# Substitutions in a minibinder against a Bacillus SIMPL domain-containing protein

Target, a SIMPL domain-containing protein from Bacillus: PSSVQLEIEVQTQGNNVQGPQQENARIMNQVIQSLVALGIPREQIQTALYTVTPQYHFEDGKRIFYGYEVVNAITVNVSNIDNWGLVIDTAIENGA

Starting minibinder: MEPEYRIRIRDERGRLLATYDLVIDYDERGNGRVRLVHSEVFDPDFDPRDYLPPIAVTSDGGIVNLLEIIERYRRRRR

The predicted pose of the binder on its target:
């Protein structure tokens, strides 16, 4: 009955920075909101990593840019695991 | 390219217990479904039901039960 740390990483890609960055932010925000709705205190959810990396491939010895990769990660400290069953049952009953 | 989730689970000492790689598949209307594409468990006593919250989200804000996805993945493999 120990605690664990979850690292949740979301990756998006696109031809520009803005698109995949906005999509990444929206997805991660929903992940965080879902965790809070399940009873995880917001203080237990911390940003771990956020990077935007240009992507290239080589053609004829020349570097060719073709997009951006956005990686966003959070850490979540999870304790008191016995409560997951009760919270899950409540959410499923309302969503069916 | 579709969005991807990677979930790593570590004990209190930082030891890696399991990893899960998921993708979000979008249909032509933009509705997303989360699918497990790879998993690895490093501790044979690890059970995701003991540690993993039931969370994954689609791009449209839907909540998906991650634990059920993992369990269905294990059953479909055999």

All structures and binding effects here were computed rather than measured, and they may be mistaken.

## Mutant 1: Y5L

Y5L vs. the starting design: stronger predicted binding. Y5, on the binder's first strand, had packed against target V10 and the helix residues I27 and V31. Leucine only grazed target I8, E9 and V10, but binder I24 now reached target I27, and binder I55 reached target V31. A smaller nonpolar side chain may have let its neighbours settle closer. This mutant became the running best.

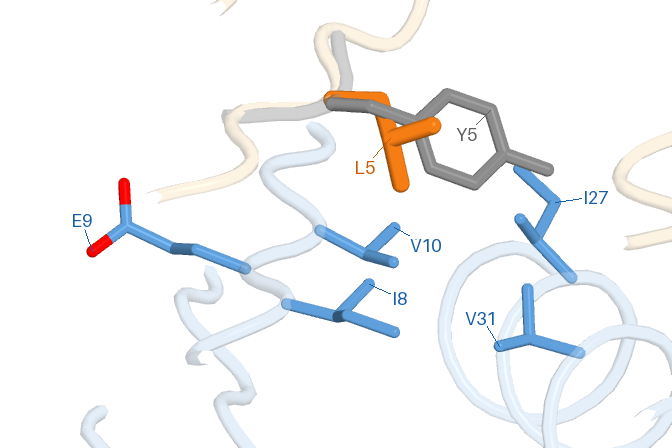
Y5L near target I8, E9, V10, I27 and V31, with the old side chain gray, the new one orange and target residues blue. These views use one predicted model apiece and draw its polar contacts as dashes; a bond that most other predictions lack is treated as absent in the text.

## Mutant 2: L5Q, R8W, E12K

L5Q, R8W and E12K together rendered the binder far less sticky toward the target in the model. Binder R8 had formed a salt bridge with target E7, and binder E12 had hydrogen-bonded to target S2 and S3. The mutant could not be placed reliably, leaving no new contacts to interpret. Losing the salt bridge or making position 5 polar could have contributed.

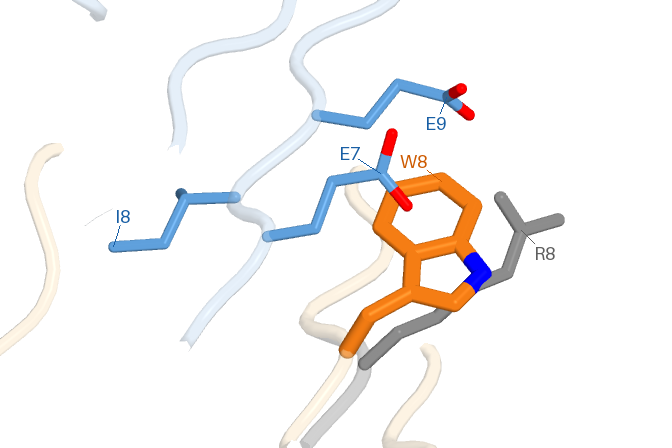
R8W near target E7, I8 and E9, with the mutant laid onto the earlier design's pose.

## Mutant 3: L5H

Following L5H, the complex was predicted to be much less stable. Again no dependable binding arrangement emerged, this time from one substitution. Although binder L5 touched the target only lightly, its largely nonpolar surroundings probably suited a polar ring poorly.

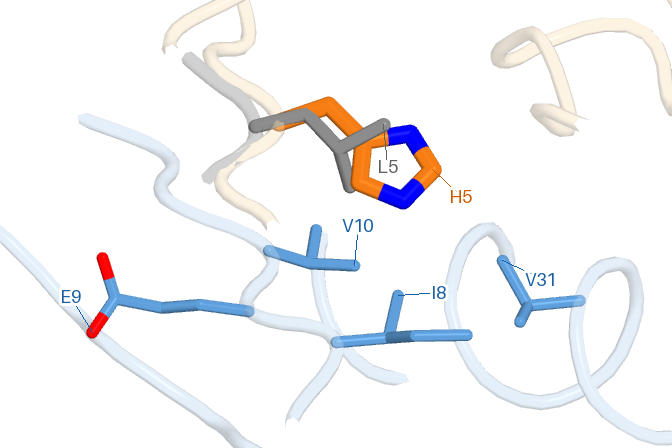
L5H beside target I8, E9, V10 and V31.

## Mutant 4: T58H

The predicted verdict on T58H was an equivalent binder. This strand position hydrogen-bonded to target Q30 through its backbone, which histidine also did. The ring added packing against the same residue without evident benefit, and the running best kept threonine.

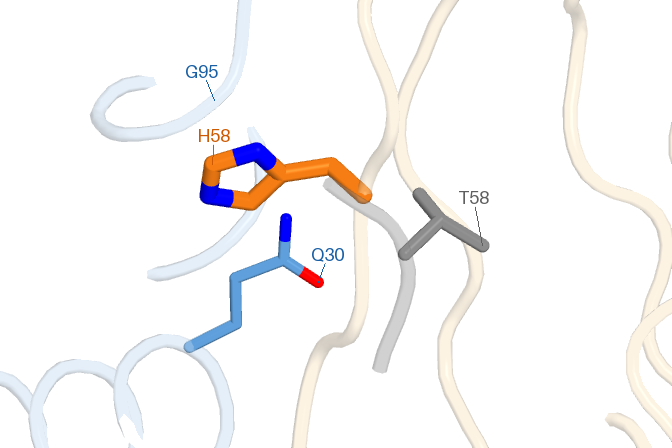
T58H with target Q30 and G95.

## Mutant 5: I55T

Introducing I55T left the predicted affinity about unchanged. In a binder loop, I55 had packed on V31 and L35 of the target helix, whereas threonine lay against target S34. Binder P54 also lost target L38. The contacts did not explain why these losses were tolerated, and the substitution was not kept.

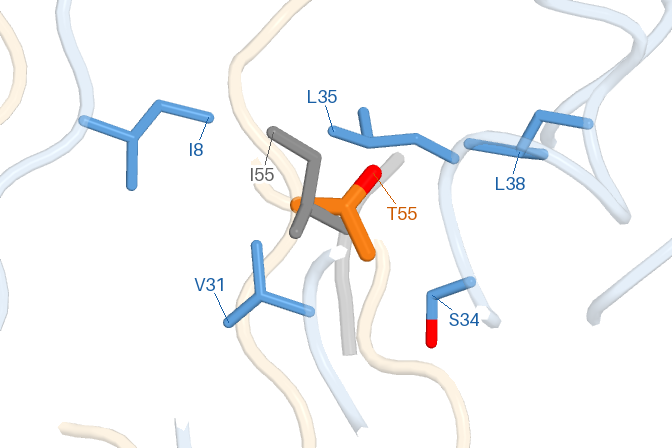
I55T among target I8, V31, S34, L35 and L38.

## Mutant 6: D50Q

D50Q vs. the running best: equivalent predicted binding. Binder loop residue D50 had shared a backbone hydrogen bond with target I81, while glutamine merely brushed target I81, D82 and W84. Neither that bond nor the negative charge seemed essential. The running best stood.

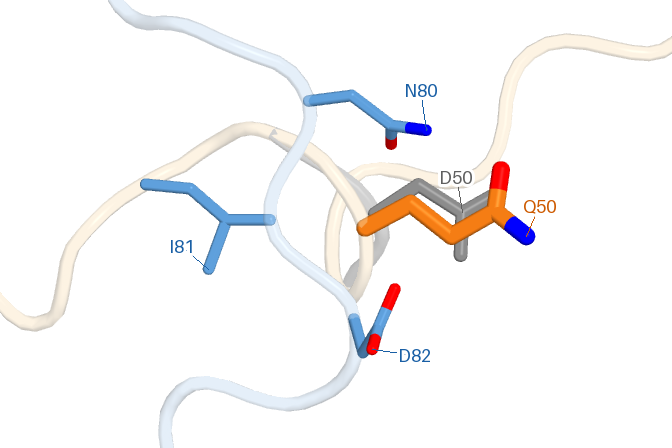
D50Q near target N80, I81 and D82.

## Mutant 7: I9L, E12D, R49E

In the model, I9L, E12D and R49E made the binder no more or less sticky. Leucine preserved the nonpolar packing of binder position 9 on target V4 and L6. The shorter D12 lost the hydrogen bonds to target S2 and S3, and E49 lost a faint contact with target I81. These contacts looked dispensable, though new packing by binder F46 and Y51 may have compensated. None of the three was kept.

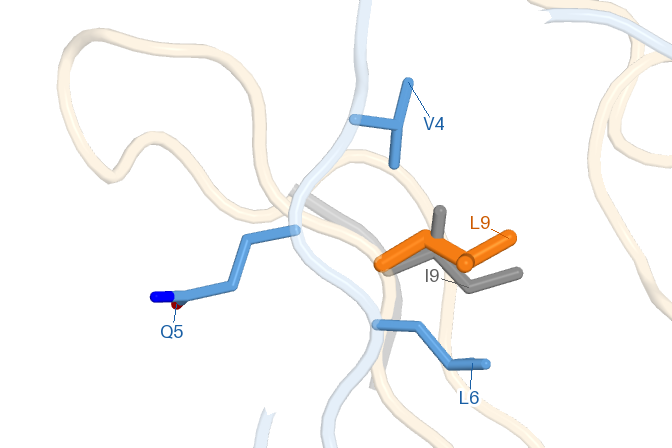
I9L against target V4, Q5 and L6.

## Mutant 8: Y26L, P53T, P54L

Following Y26L, P53T and P54L, the modelled complex was far less stable. Binder P53 had packed on target L6 and W84, and binder P54 on target L38 and I88. The binder shifted, with T53 making a backbone hydrogen bond to target W84 and L54 scarcely in contact. Binder position 26 touched the target only lightly either way. The rigid prolines may have shaped the loop for this hydrophobic patch, but their role was not isolated.

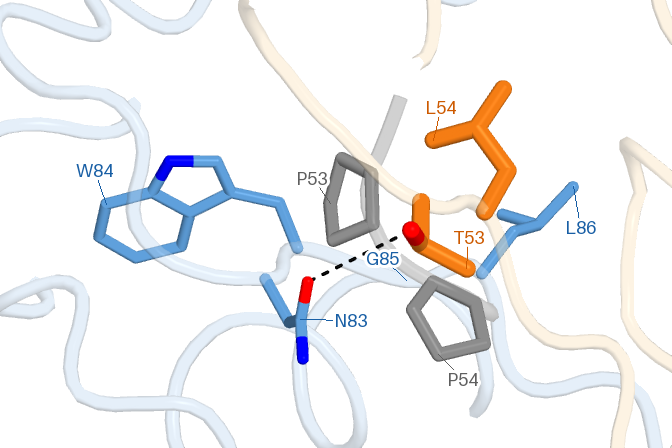
P53T and P54L near target N83, W84, G85 and L86, with the old binder laid onto the new pose.

## Mutant 9: L5S

The L5S entry came out as an impaired binder by prediction. Serine replaced leucine's light contacts with a hydrogen bond to the backbone of target E9, while binder A56 and T58 lost their backbone bonds to target S34 and Q30. A small polar side chain probably filled the space between the target's strand and helix less well.

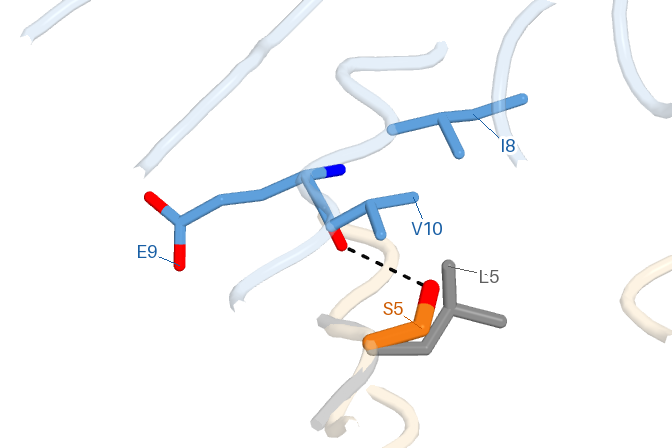
L5S beside target I8, E9 and V10.

## Mutant 10: I9S, D50E, I55A

Introducing I9S, D50E and I55A decreased the predicted affinity. Binder S9 no longer packed properly on target V4 and L6, A55 gave up close contact with target V31 and L35, and E50 lost the backbone bond to target I81. Shrinking two hydrophobic side chains at once was a plausible cause, though their shares could not be separated.

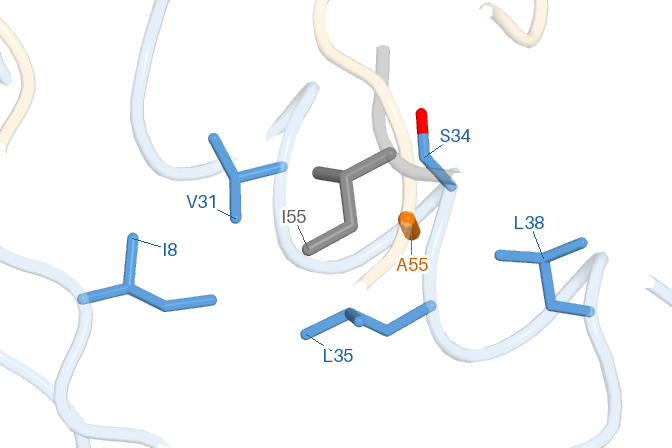
I55A among target I8, V31, S34, L35 and L38.

## Mutant 11: P3G, I9V, E12R

P3G, I9V and E12R vs. the running best: stronger predicted binding. Binder P3 had packed on target T12, E23 and I27. With glycine there, binder M1 moved from target Q13 onto G19, P20 and E23 of the target helix, perhaps helped by the added room and flexibility. Binder V9 still packed on target V4 and L6, while R12 gave up the hydrogen bonds to target S2 and S3. No single substitution could be credited, and all three entered the new running best.

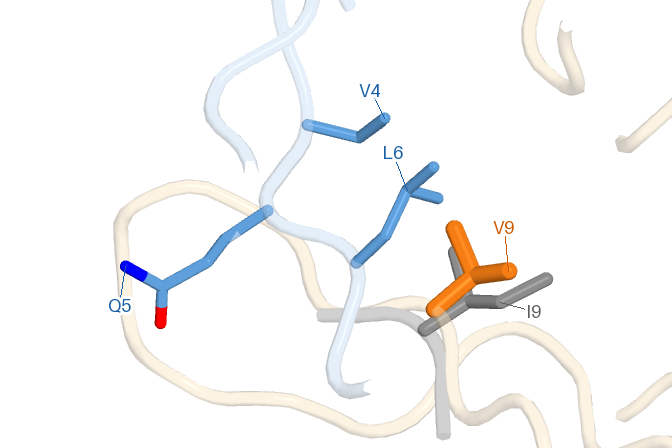
I9V against target V4, Q5 and L6.

## Mutant 12: M1L, R10V, I55N

M1L, R10V and I55N left the modelled binder much less sticky. Binder L1 retained target P20 and E23 but lost G19. Binder V10 kept its backbone bond to target Q5 but could not form arginine's salt bridge with target E7, which passed to binder R8. The polar N55 no longer packed on target V31 and L35, and the binder shifted. Any of these losses might have mattered.

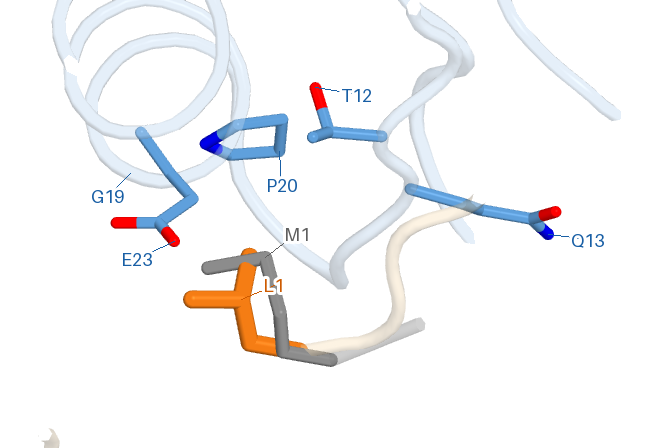
M1L near target T12, Q13, G19, P20 and E23.

## Mutant 13: E4Q, R10H, P53I

Following E4Q, R10H and P53I, the complex was predicted to be less stable. Binder Q4 and H10 kept their backbone pairing with the target strand, but the salt bridge from position 10 to target E7 disappeared. Binder P53 had nestled among target L6, L35, I40 and W84, of which isoleucine reached only L6. Binder P54 also lost target W84 and I88, suggesting that hydrophobicity alone did not reproduce proline's fit.

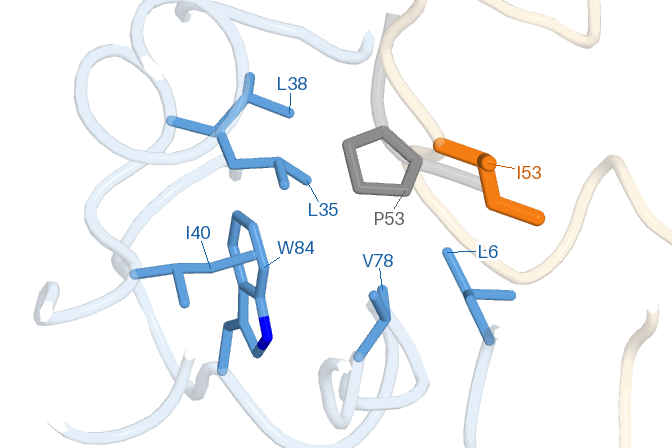
P53I with target L6, L35, L38, I40, V78 and W84.

## Mutant 14: Y26F, P53V, N65D

The computed verdict on Y26F, P53V and N65D was a severely impaired binder. Lacking the hydroxyl, binder F26 lost the hydrogen bond to target E23 and packed on target I27 instead. Binder V53 held only target L6, and D65 lost a marginal contact with target I88. The binder shifted, and its M1 left target G19 and P20. Replacing binder P53 again coincided with poorer packing, though again alongside other changes.

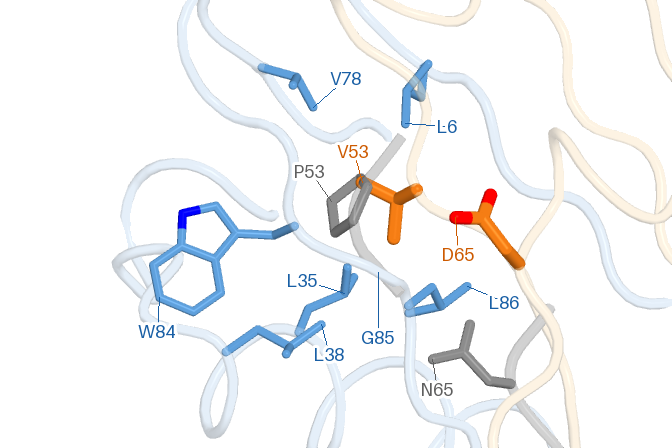
P53V and N65D with target L6, L35, L38, V78, W84, G85 and L86.

## Mutant 15: G3H

Introducing G3H decreased the predicted affinity. Binder G3 had hardly touched the target, whereas histidine packed on target T12, E23 and I27, as the original proline had. Binder M1 lost its hold on target G19, P20 and E23. A side chain at position 3 seemed to cost more, by displacing the methionine, than it contributed itself.

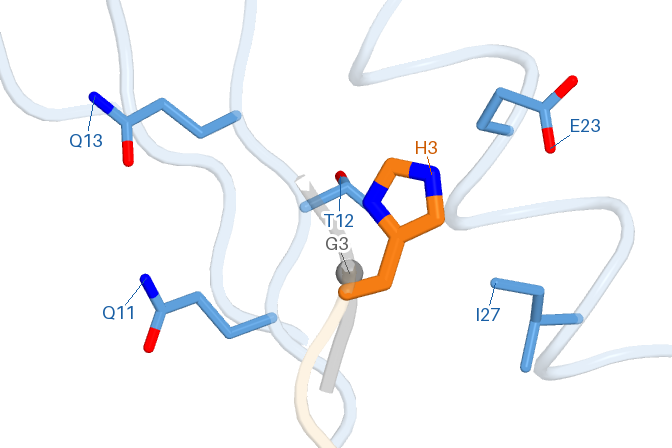
G3H near target Q11, T12, Q13, E23 and I27.

## Mutant 16: L5Y, I55M, V57S

L5Y, I55M and V57S vs. the running best: weaker predicted binding. The restored binder Y5 packed on target V10 and I27, while binder I24 lost target I27, reversing its gain in mutant 1. Binder M55 traded target V31 for I8 and kept L35, and position 57 stayed in only slight contact. The result fitted a preference for leucine at position 5 without isolating it.

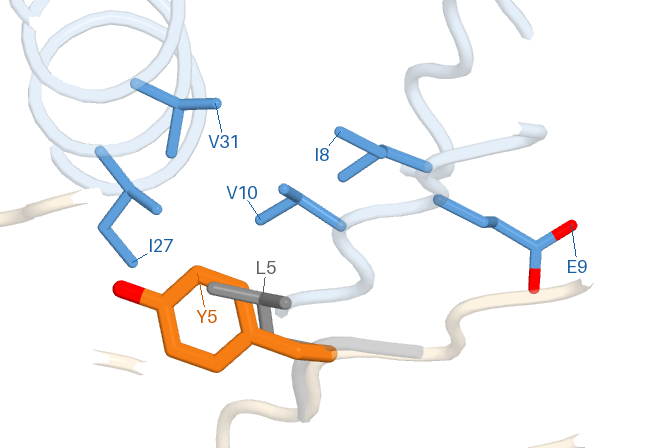
L5Y beside target I8, E9, V10, I27 and V31.

## Mutant 17: E4L, R8F, P54W

In the prediction, E4L, R8F and P54W rendered the binder far less sticky. Binder L4 and F8 kept their backbone bonds and added packing on target Q11, E7 and E9, polar residues that offer little to hydrophobic groups. Binder W54 lay on target L6, abandoning proline's contacts with target L38, W84 and I88, and binder M1 lost target G19 and P20. Tryptophan may have been too bulky for the proline's site.

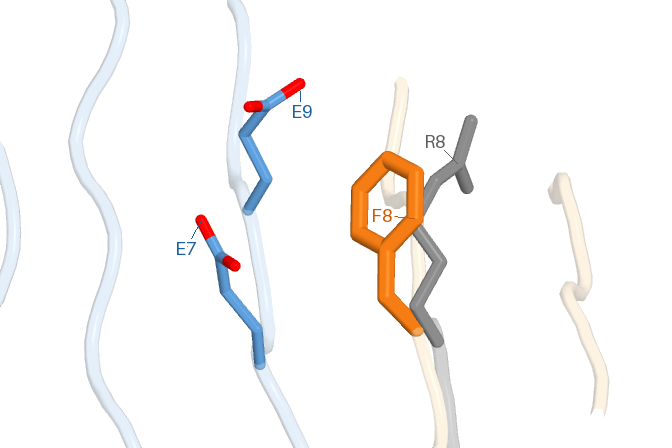
R8F over target E7 and E9.

## Mutant 18: L52Q

Following L52Q, the modelled complex was much less stable. Binder L52 had only skimmed target L6 and W84. Glutamine packed on target N83 instead, the binder shifted, and its P53 lost target L6, L35 and I40. The leucine probably mattered by holding the loop in position.

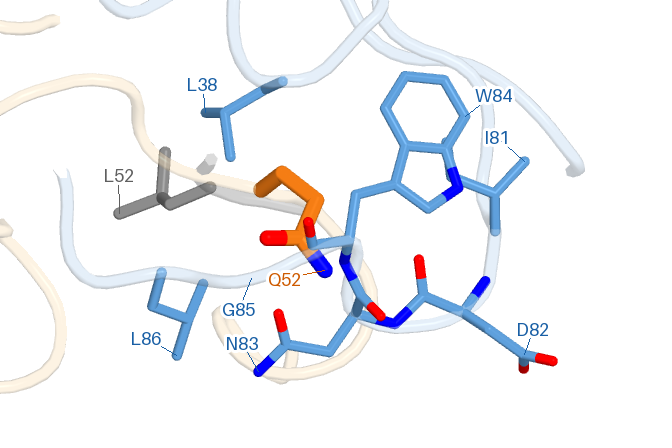
L52Q near target L38, I81, D82, N83, W84, G85 and L86.

## Mutant 19: G62R

For G62R, the predicted verdict was an equivalent binder. Neither residue at this binder strand position made lasting contact with the target, so the added charge apparently had no partner there. Glycine was kept.

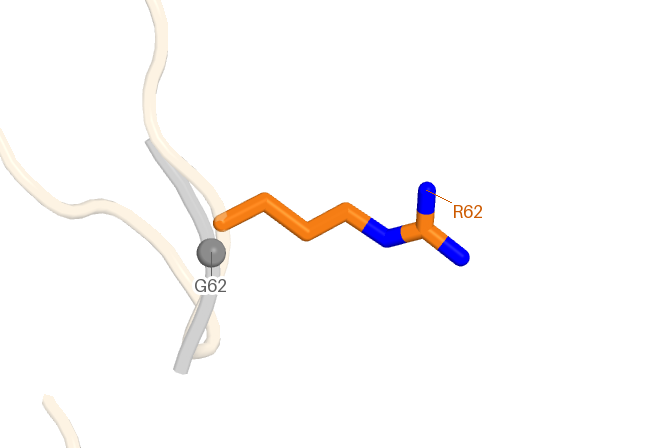
G62R, with no target residue close enough to be drawn.

## The final design and what the target favors

The best design overall was mutant 11, carrying P3G, Y5L, I9V and E12R. It was predicted to bind far better than the starting design, with a confidently modelled interface.

Final sequence: MEGELRIRVRDRRGRLLATYDLVIDYDERGNGRVRLVHSEVFDPDFDPRDYLPPIAVTSDGGIVNLLEIIERYRRRRR

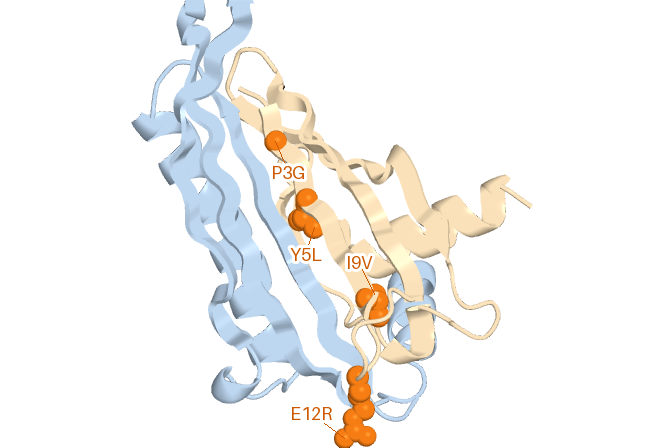
The whole final complex, with the target pale blue, the binder pale orange and side chains that differ from the start as orange spheres.

The predictions favored a binder strand paired along the target's strand, with binder E2, E4, R6, R8 and R10 bonding through their backbones to target Q13, Q11, E9, E7 and Q5. Binder R6 and R10 suited the acidic target E9 and E7. On the strand's other face, the favored designs had leucine at position 5 and an aliphatic residue at position 9, against target V4 and L6.

Along the target helix, the predictions favored glycine at binder position 3, apparently leaving room for binder M1 on target G19, P20 and E23. Binder Y26 hydrogen-bonded to target E23, and the backbone of binder A56 and T58 bonded to target S34 and Q30.

The target's hydrophobic patch of L6, L35, L38, I40, W84 and I88 was best served by binder P53 and P54, with L52 beside them. Binder I55 covered target V31 and L35, although threonine was tolerated there, as were the single changes at binder positions 50, 58 and 62.

The predictions most clearly disfavored polar side chains at binder positions 5 and 52 and histidine at position 3. Every mutant that replaced binder P53, P54 or R10 also fared worse, though each carried other substitutions too.